# Editing a minibinder against a cyanobacterial ester cyclase

The target is an ester cyclase from Cyanobacteriota.

Target sequence: MNPEDSKSILARLFDEVLTQDNQDLIDELYDESYEFIVPKLAGMTTNVVQGRENFKKRVTAFRNSFPDVVYSIDSFVSNGEIVATSFTFSGTHTNEFAGFPASNRRVDVTGIHFAQLQNGKIVKTWAGFTNIAEVLAA

Starting minibinder: MKLSKETREELIEFAELLLDNFPDDEEVVKMIMAYVGGYVDVDEEDVEDVVEEAREIWEKRKR

Computed backbone of the complex, before any changes:
């Protein structure tokens, strides 16, 4: 896939799926065996959400914690197979998330998202937030 | 705090993938720093060691 097509897929992901909560597009954009991966920390049983259907549940859970979330893309780098995206999400922290109780404050959280593409679909993501503890622990 | 064995092993595997796709090792160091740095207290030297080990593994496979 050329880099511009891969960037278009990721733009739709951040805008339509994550910001607009259009979960029907998950079936279109993601492989059925999709894996969502976060950093593996000491003592974790798993750092992987296995499967596209389980990923939908994670999207819903995130939305419950930040119901007004808006994602913006800060930059892309792509070779057509891997798209690295630097992003910011903005939202109101209204429910427990990642062990942090609801702060009821508007927050801006930055992160990085790596999507692996195969056959025009997202097959894996590695994602991390760069400042989430700093922002949510206030 | 130093990387746990489990975290370091995952980061090496991820770095191998990134090196397949992005040829500049310093760029891959920055990518790994951004990925894990909000979760563990890691310095750039630790990540440089991860990427160096990943590059050695990558070179054995790509020769």
């Amino acid at each position: 896939m050329n880099p511009e097509d891969s960037k278009s897929i990721l733009a739709r992901l951040f805008d339509e799926v994550l910001t607009q909560d259009n979960q029907d597009l998950i079936d279109e954009l993601y492989d059925e065996s999709y894996e969502f991966i976060v950093p593996k920390l000491a003592g974790m049983t798993t750092n992987v959400v296995q499967g596209r259907e389980n990923f939908k549940k994670r999207v819903t859970a995130f939305r419950n914690s930040f119901p007004d979330v808006v994602y913006s893309i800060d930059s892309f780098v792509s070779n057509g197979e891997i798209v690295a995206t630097s992003f910011t999400f903005s939202g109101t922290h209204t429910n427990e998330f990642a062990g942090f109780p609801a702060s009821n404050r508007r927050v801006d959280v930055t992160g990085i998202h790596f999507a692996q593409l195969q056959n025009g679909k997202i097959v894996k993501t590695w994602a991390g937030f760069t400042n989430i503890a700093e922002v949510l622990a206030a | 705090m130093k990387l746990s064995k489990e975290t370091r092993e995952e980061l090496i595997e991820f770095a191998e993938l990134l090196l397949d796709n992005f040829p500049d090792d310093e760029e891959v160091v920055k990518m790994i720093m951004a990925y894990v740095g909000g979760y563990v207290d890691v310095d750039e030297e630790d990540v440089e060691d991860v990427v160096e080990e990943a590059r050695e593994i990558w070179e054995k496979r790509k020769r």

All structures and binding effects here are computed rather than measured.

## Mutant 1: positions 17 and 36

The binder's edits are leucine 17 to tyrosine and valine 36 to proline. Leu17, in helix 1, rests against target Ile82 and Trp126, while Val36, in helix 2, only grazes target Pro39.

These changes sharply decrease the binder's predicted affinity, and the starting design remains the running best. No reliable bound arrangement emerges. Proline may disrupt the helix, and tyrosine may crowd leucine's site.

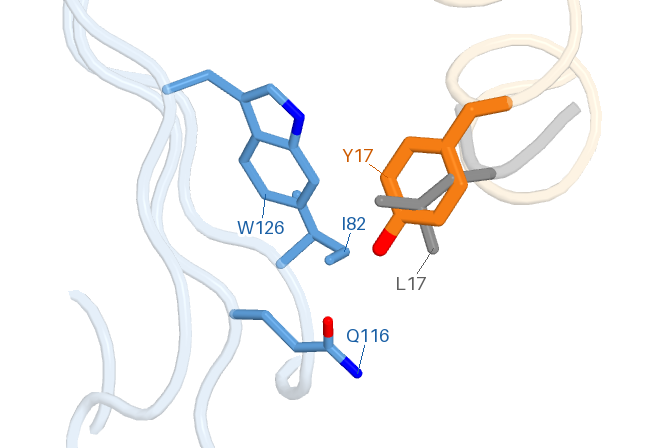
Leucine 17 to tyrosine near target Ile82, Gln116 and Trp126, with the old side chain gray, the new one orange and target residues blue. Throughout, dashed lines are the polar contacts of just the one model drawn; the text goes by what most predictions agree on, which may be fewer bonds.

## Mutant 2: positions 14 and 18

Helix 1 takes phenylalanine 14 to aspartate and leucine 18 to arginine. Both original residues touch target Phe114, and Phe14 also meets target Trp126.

The predicted affinity trails that of the running best by far, so neither edit is kept. The binder's placement is uncertain, plausibly because burying charges against aromatic rings costs them their favorable contact with water.

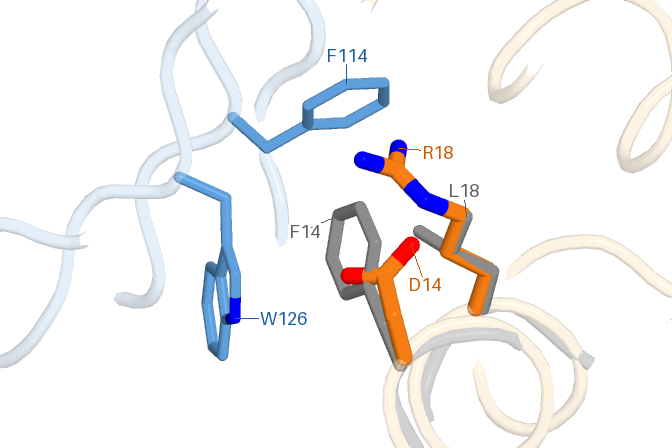
Phenylalanine 14 to aspartate and leucine 18 to arginine, overlaid on the earlier pose, with target Phe114 and Trp126.

## Mutant 3: positions 14 and 34

This mutant combines phenylalanine 14 to methionine with alanine 34 to leucine. Phe14 lies against target Phe114 and Trp126, and Ala34, in helix 2, against target Ile112.

The variant is predicted to bind much less strongly and is dropped. No dependable complex is modelled. Both replacements are hydrophobic, so shape is the likelier problem: leucine may not fit where alanine sits.

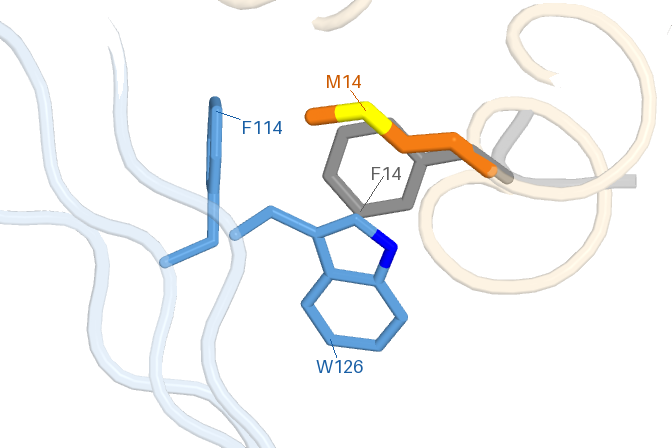
Phenylalanine 14 to methionine beside target Phe114 and Trp126.

## Mutant 4: positions 14 and 22

Next come phenylalanine 14 to glutamine and phenylalanine 22 to leucine. Phe14 contacts target Phe114 and Trp126, while Phe22, in the loop after helix 1, covers target Val77 and Ile82.

In the model, these edits render the binder far less sticky toward the target, and both are discarded. The pose is unresolved. Glutamine's polar amide may suit the aromatic patch poorly, and leucine may cover less than the ring it replaces.

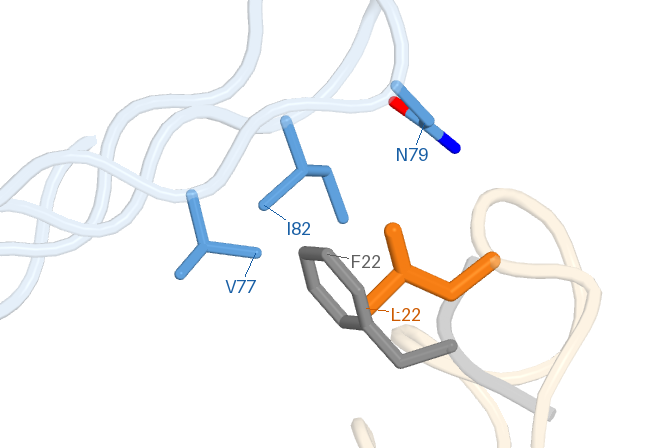
Phenylalanine 22 to leucine near target Val77, Asn79 and Ile82.

## Mutant 5: positions 17 and 35

The edits are leucine 17 to phenylalanine and tyrosine 35 to leucine. Leu17 touches target Ile82 and Trp126. Tyr35, in helix 2, hydrogen-bonds to the backbone of target Val38 and nestles among target Val38, Pro39, Phe114, Trp126 and Ala127.

The pair greatly lowers predicted affinity and is rejected. With no trustworthy pose, the cause is open, but leucine can supply neither Tyr35's broad ring nor its hydroxyl.

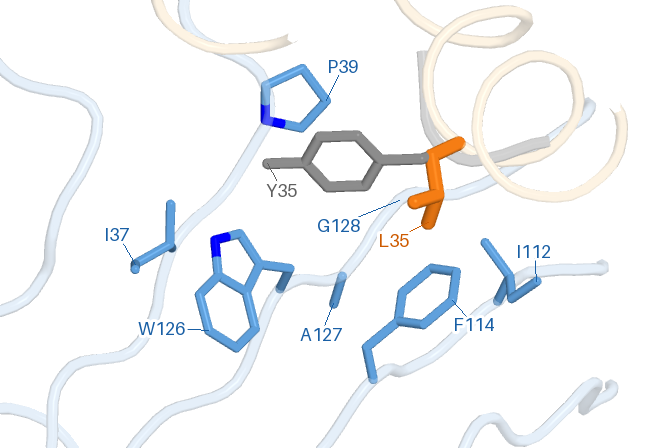
Tyrosine 35 to leucine, overlaid on the earlier pose, among target Pro39, Phe114, Trp126 and Ala127.

## Mutant 6: positions 35 and 39

Here the edits are tyrosine 35 to phenylalanine and tyrosine 39 to valine. Tyr35 bonds to the backbone of target Val38. Tyr39, in the loop after helix 2, lies against target Pro39, Leu41 and Gly128 and hydrogen-bonds to the backbone of target Phe129.

The computed affinity falls far short of the running best, which stands. The model finds no convincing placement, perhaps because both hydroxyls are gone, along with the ring at 39.

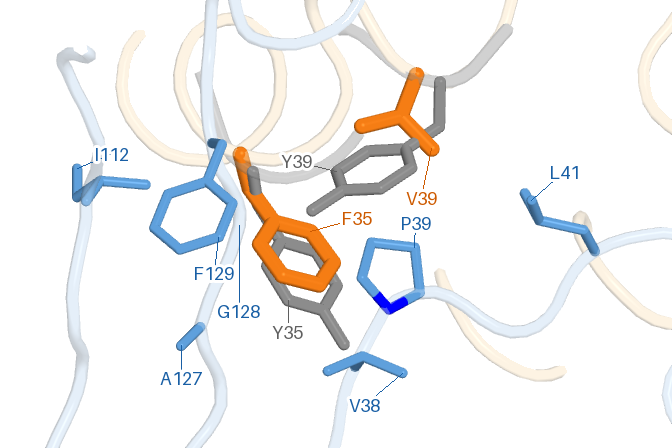
Tyrosine 35 to phenylalanine and tyrosine 39 to valine, overlaid on the earlier pose, with target Val38, Pro39, Leu41 and Phe129.

## Mutant 7: positions 22 and 31

This mutant pairs phenylalanine 22 to isoleucine with methionine 31 to tryptophan. Phe22 covers target Val77 and Ile82, and Met31, in helix 2, touches target Phe114.

The variant is predicted to bind less strongly and is set aside. Trp31 spreads across target Ala84, Thr85, Ser86, Ile112 and Phe114, and binder Gly38 gains a backbone-to-backbone hydrogen bond with target Thr130. Ile22, however, makes no lasting contact, a loss that may outweigh those gains.

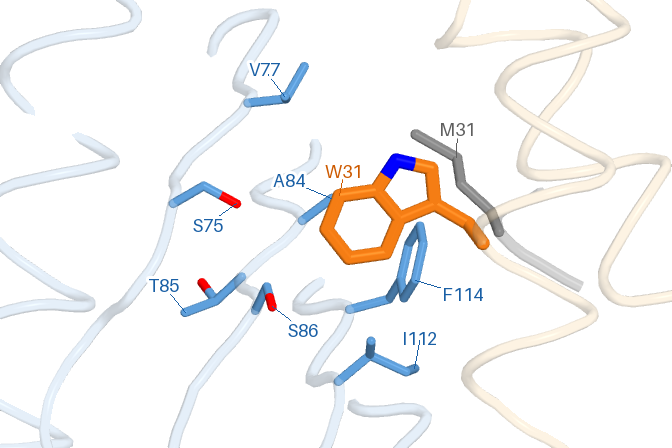
Methionine 31 to tryptophan near target Ala84, Thr85, Ser86, Ile112 and Phe114.

## Mutant 8: positions 10 and 21

Helix 1 receives glutamate 10 to histidine and asparagine 21 to arginine. Glu10 leans on target Lys40 and hydrogen-bonds to its backbone and to target Asn47. Asn21 touches target Asn79 and Ile82, bonding to Asn79 through both backbone and side chain.

Together the edits are predicted to make the binder much less sticky, so neither is retained. No credible pose results. Either edit could disturb hydrogen bonds, and long, charged arginine is a poor mimic of asparagine.

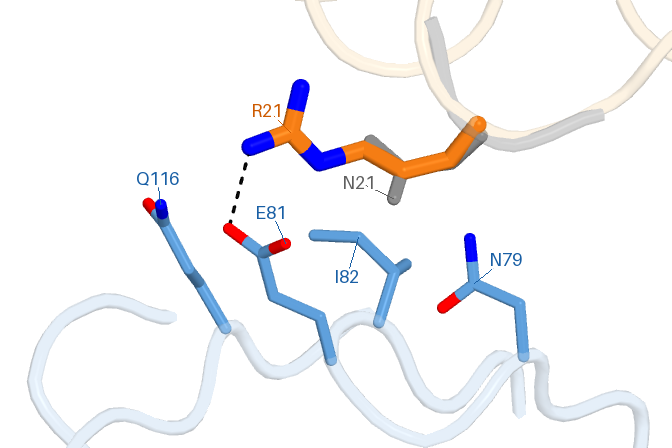
Asparagine 21 to arginine near target Asn79, Glu81, Ile82 and Gln116.

## Mutant 9: positions 35 and 39

The edits are tyrosine 35 to phenylalanine and tyrosine 39 to phenylalanine. These tyrosines bond to the target backbone at Val38 and Phe129, respectively.

The changes steeply reduce predicted affinity and are dropped. The complex cannot be modelled reliably although both rings remain. Since only the hydroxyls are removed, at least one of them appears important.

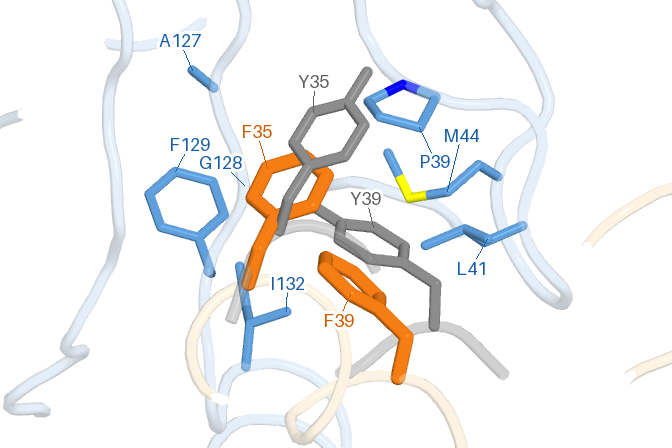
Tyrosines 35 and 39 to phenylalanine, with target Pro39, Leu41, Gly128 and Phe129.

## Mutant 10: positions 10 and 37

This mutant carries glutamate 10 to histidine and glycine 37 to serine. Glu10 bonds to target Asn47 and the backbone of target Lys40. Gly37, in helix 2, has no consistent target contact.

The predicted affinity exceeds that of the running best, and both edits carry forward. His10 gives up glutamate's hydrogen bonds and lies against target Pro39 and Lys40, while Ser37 makes no stable contact. The ring may fit this loop better, or serine may steady the helix. Histidine's acceptability here points to Arg21 as the likelier problem in mutant 8.

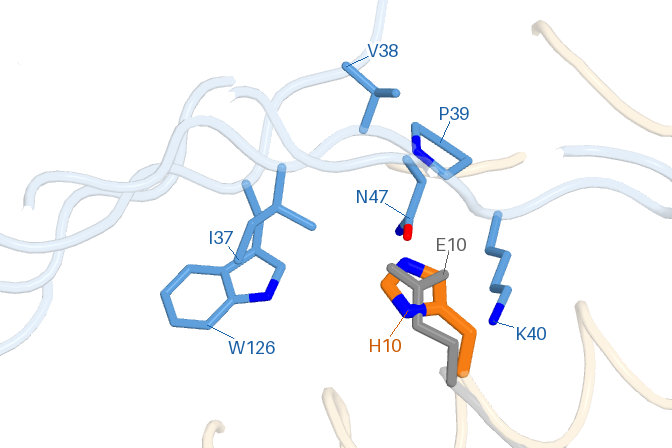
Glutamate 10 to histidine near target Val38, Pro39, Lys40 and Asn47.

## Mutant 11: positions 21 and 22

The edits are asparagine 21 to arginine and phenylalanine 22 to tyrosine. Asn21 bonds to target Asn79, and Phe22 covers target Val77 and Ile82.

This variant is expected to bind far less strongly, leaving mutant 10 as the running best. Its placement is unreliable. Arginine again looks suspect, though tyrosine's hydroxyl may also be unwelcome on a nonpolar patch.

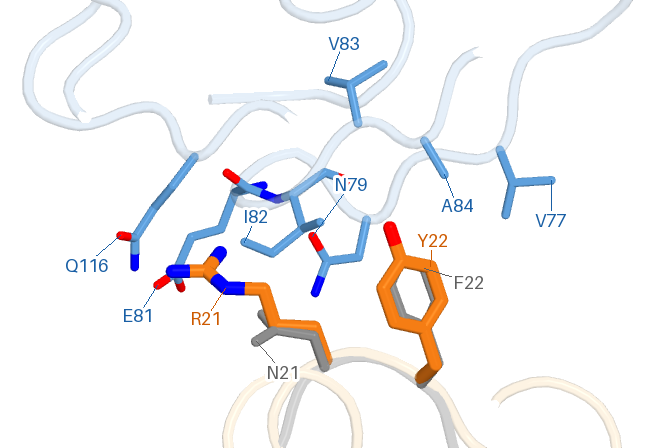
Asparagine 21 to arginine and phenylalanine 22 to tyrosine, overlaid on the earlier pose, with target Val77, Asn79 and Ile82.

## Mutant 12: positions 6 and 14

Helix 1 takes glutamate 6 to alanine and phenylalanine 14 to leucine. Glu6 brushes target Lys40, Ala42 and Gly43, while Phe14 contacts target Phe114 and Trp126.

In the model, these edits render the binder stickier, and this mutant becomes the running best. Ala6 only skims target Lys40, and Leu14 keeps both aromatic partners. Binder His10 gains a hydrogen bond to the backbone of target Val38, and binder Met31 reaches target Ile112. Binder Tyr35 trades packing against target Val38 for Gly128 while keeping its hydrogen bond.

Compact leucine may let its neighbors settle closer, though alanine, which favors helices, could also contribute. Earlier replacements at 14 were charged, polar or more flexible, and each came with another interface edit.

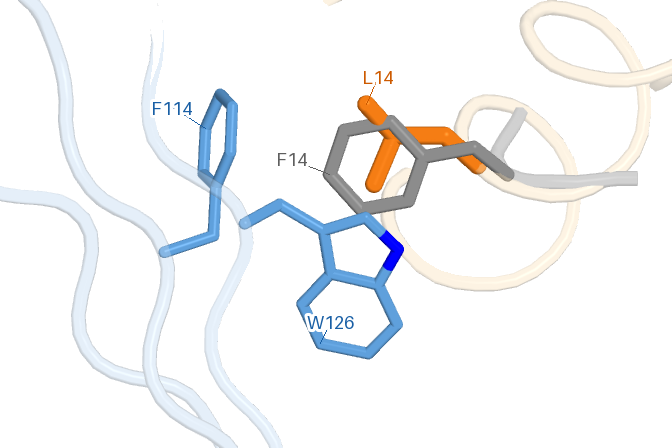
Phenylalanine 14 to leucine beside target Phe114 and Trp126.

## Mutant 13: positions 17 and 34

Next are leucine 17 to alanine and alanine 34 to valine. Leu17 spans target Ile82 and Trp126, and Ala34 touches target Ile112.

The changes greatly decrease predicted affinity and are discarded. Ala17 retains target Trp126 but loses Ile82, and Val34 still meets target Ile112. Binder His10 and Tyr35 lose their bonds to target Val38, as does binder Gly38 its bond to target Thr130. A gap at 17 or extra bulk at 34 may shift the whole binder.

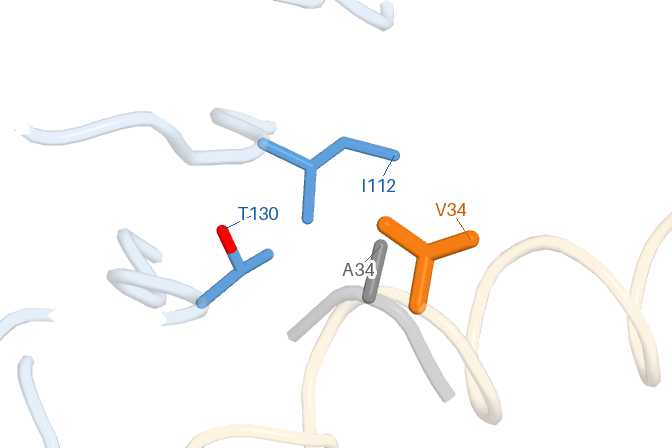
Alanine 34 to valine near target Ile112 and Thr130.

## Mutant 14: positions 35 and 39

The edits are tyrosine 35 to glutamine and tyrosine 39 to phenylalanine. Tyr35 bonds to target Val38 and contacts target Pro39, Ile112, Phe114 and Trp126 through Gly128. Tyr39 both touches and bonds to target Phe129.

The expected affinity lags far behind the running best, which is kept. No firm pose is found. Glutamine can form hydrogen bonds but probably cannot fill the ring's space, and Phe39 lacks the hydroxyl.

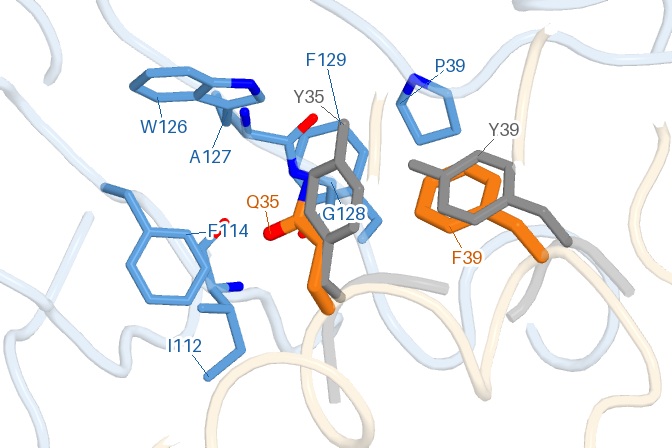
Tyrosine 35 to glutamine and tyrosine 39 to phenylalanine, with target Pro39, Phe114, Trp126 and Phe129.

## Mutant 15: positions 17 and 37

This mutant joins leucine 17 to alanine with serine 37 to tyrosine. Leu17 rests against target Ile82 and Trp126, and Ser37 grazes target Thr130.

The variant is predicted to bind much less strongly and is rejected. Its bound arrangement is unclear. Both Ala17 mutants fare poorly, suggesting that leucine's reach matters, though bulky Tyr37 could also interfere.

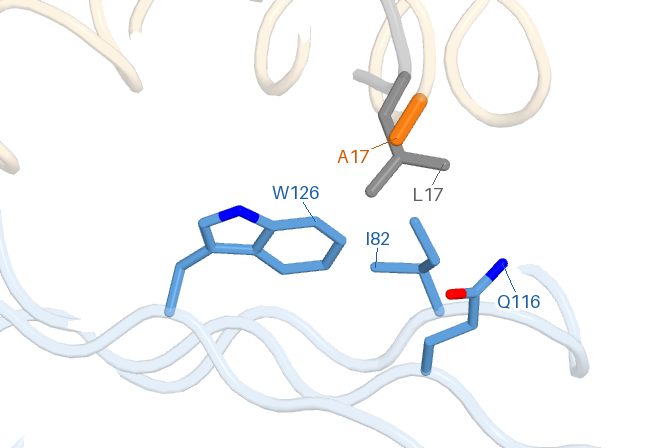
Leucine 17 to alanine near target Ile82, Gln116 and Trp126.

## Mutant 16: positions 31 and 35

Helix 2 receives methionine 31 to lysine and tyrosine 35 to phenylalanine. Both original residues touch target Ile112 and Phe114, and Tyr35 bonds to the backbone of target Val38.

These edits are predicted to leave the binder far less sticky, and neither is kept. The model cannot place it with confidence, plausibly because a charge meets a hydrophobic surface while a hydrogen bond disappears.

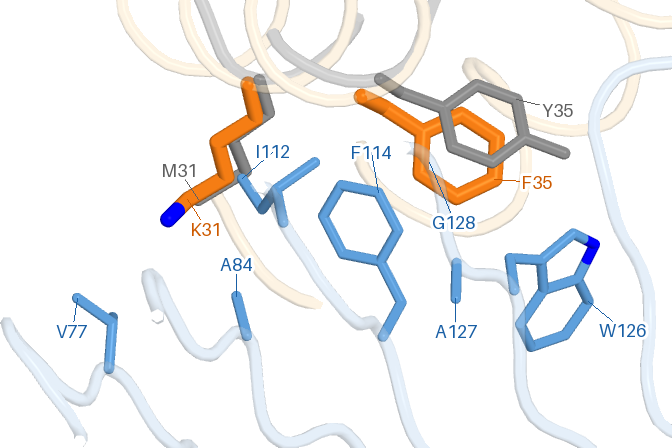
Tyrosine 35 to phenylalanine and methionine 31 to lysine, overlaid on the earlier pose, with target Ile112, Phe114 and Trp126.

## What this target wants

The overall best is mutant 12, carrying Ala6, His10, Leu14 and Ser37. Its interface is confidently modelled, and it is predicted to bind far better than the starting design.

Final sequence: MKLSKATREHLIELAELLLDNFPDDEEVVKMIMAYVSGYVDVDEEDVEDVVEEAREIWEKRKR

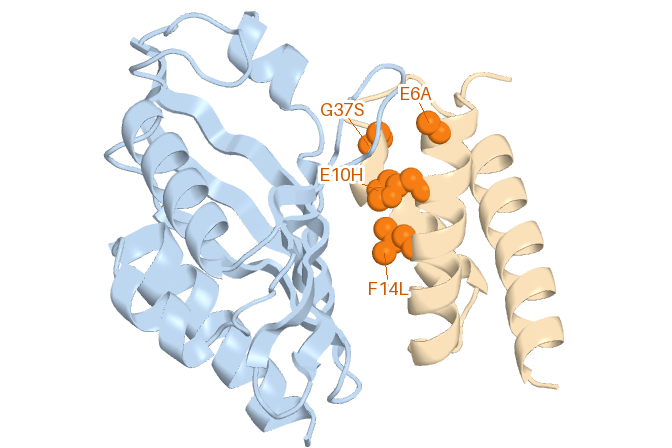
The final complex, with the target pale blue, the binder pale orange and the side chains that differ from the start as orange spheres.

The predictions favor closely fitted hydrophobic side chains over the target's strands. Binder Leu14, Leu17 and Leu18 cover target Ile82, Phe114 and Trp126. Binder Phe22 covers target Val77, Ile82 and Ala84, while binder Met31 and the small Ala34 meet target Ile112.

Around this core, they favor neutral hydrogen-bonding groups. Binder Thr7 bonds to the backbone of target Lys40, His10 and Tyr35 to that of target Val38, and Tyr39 to that of target Phe129. Binder Asn21 holds target Asn79, and binder Gly38 pairs its backbone with that of target Thr130.

The predictions disfavor charges at binder positions 14, 18, 21 and 31, resizing Leu17, enlarging Ala34, replacing Phe22 or either interface tyrosine, and putting proline in helix 2. Because every mutant carries two edits, each single-position preference remains an inference.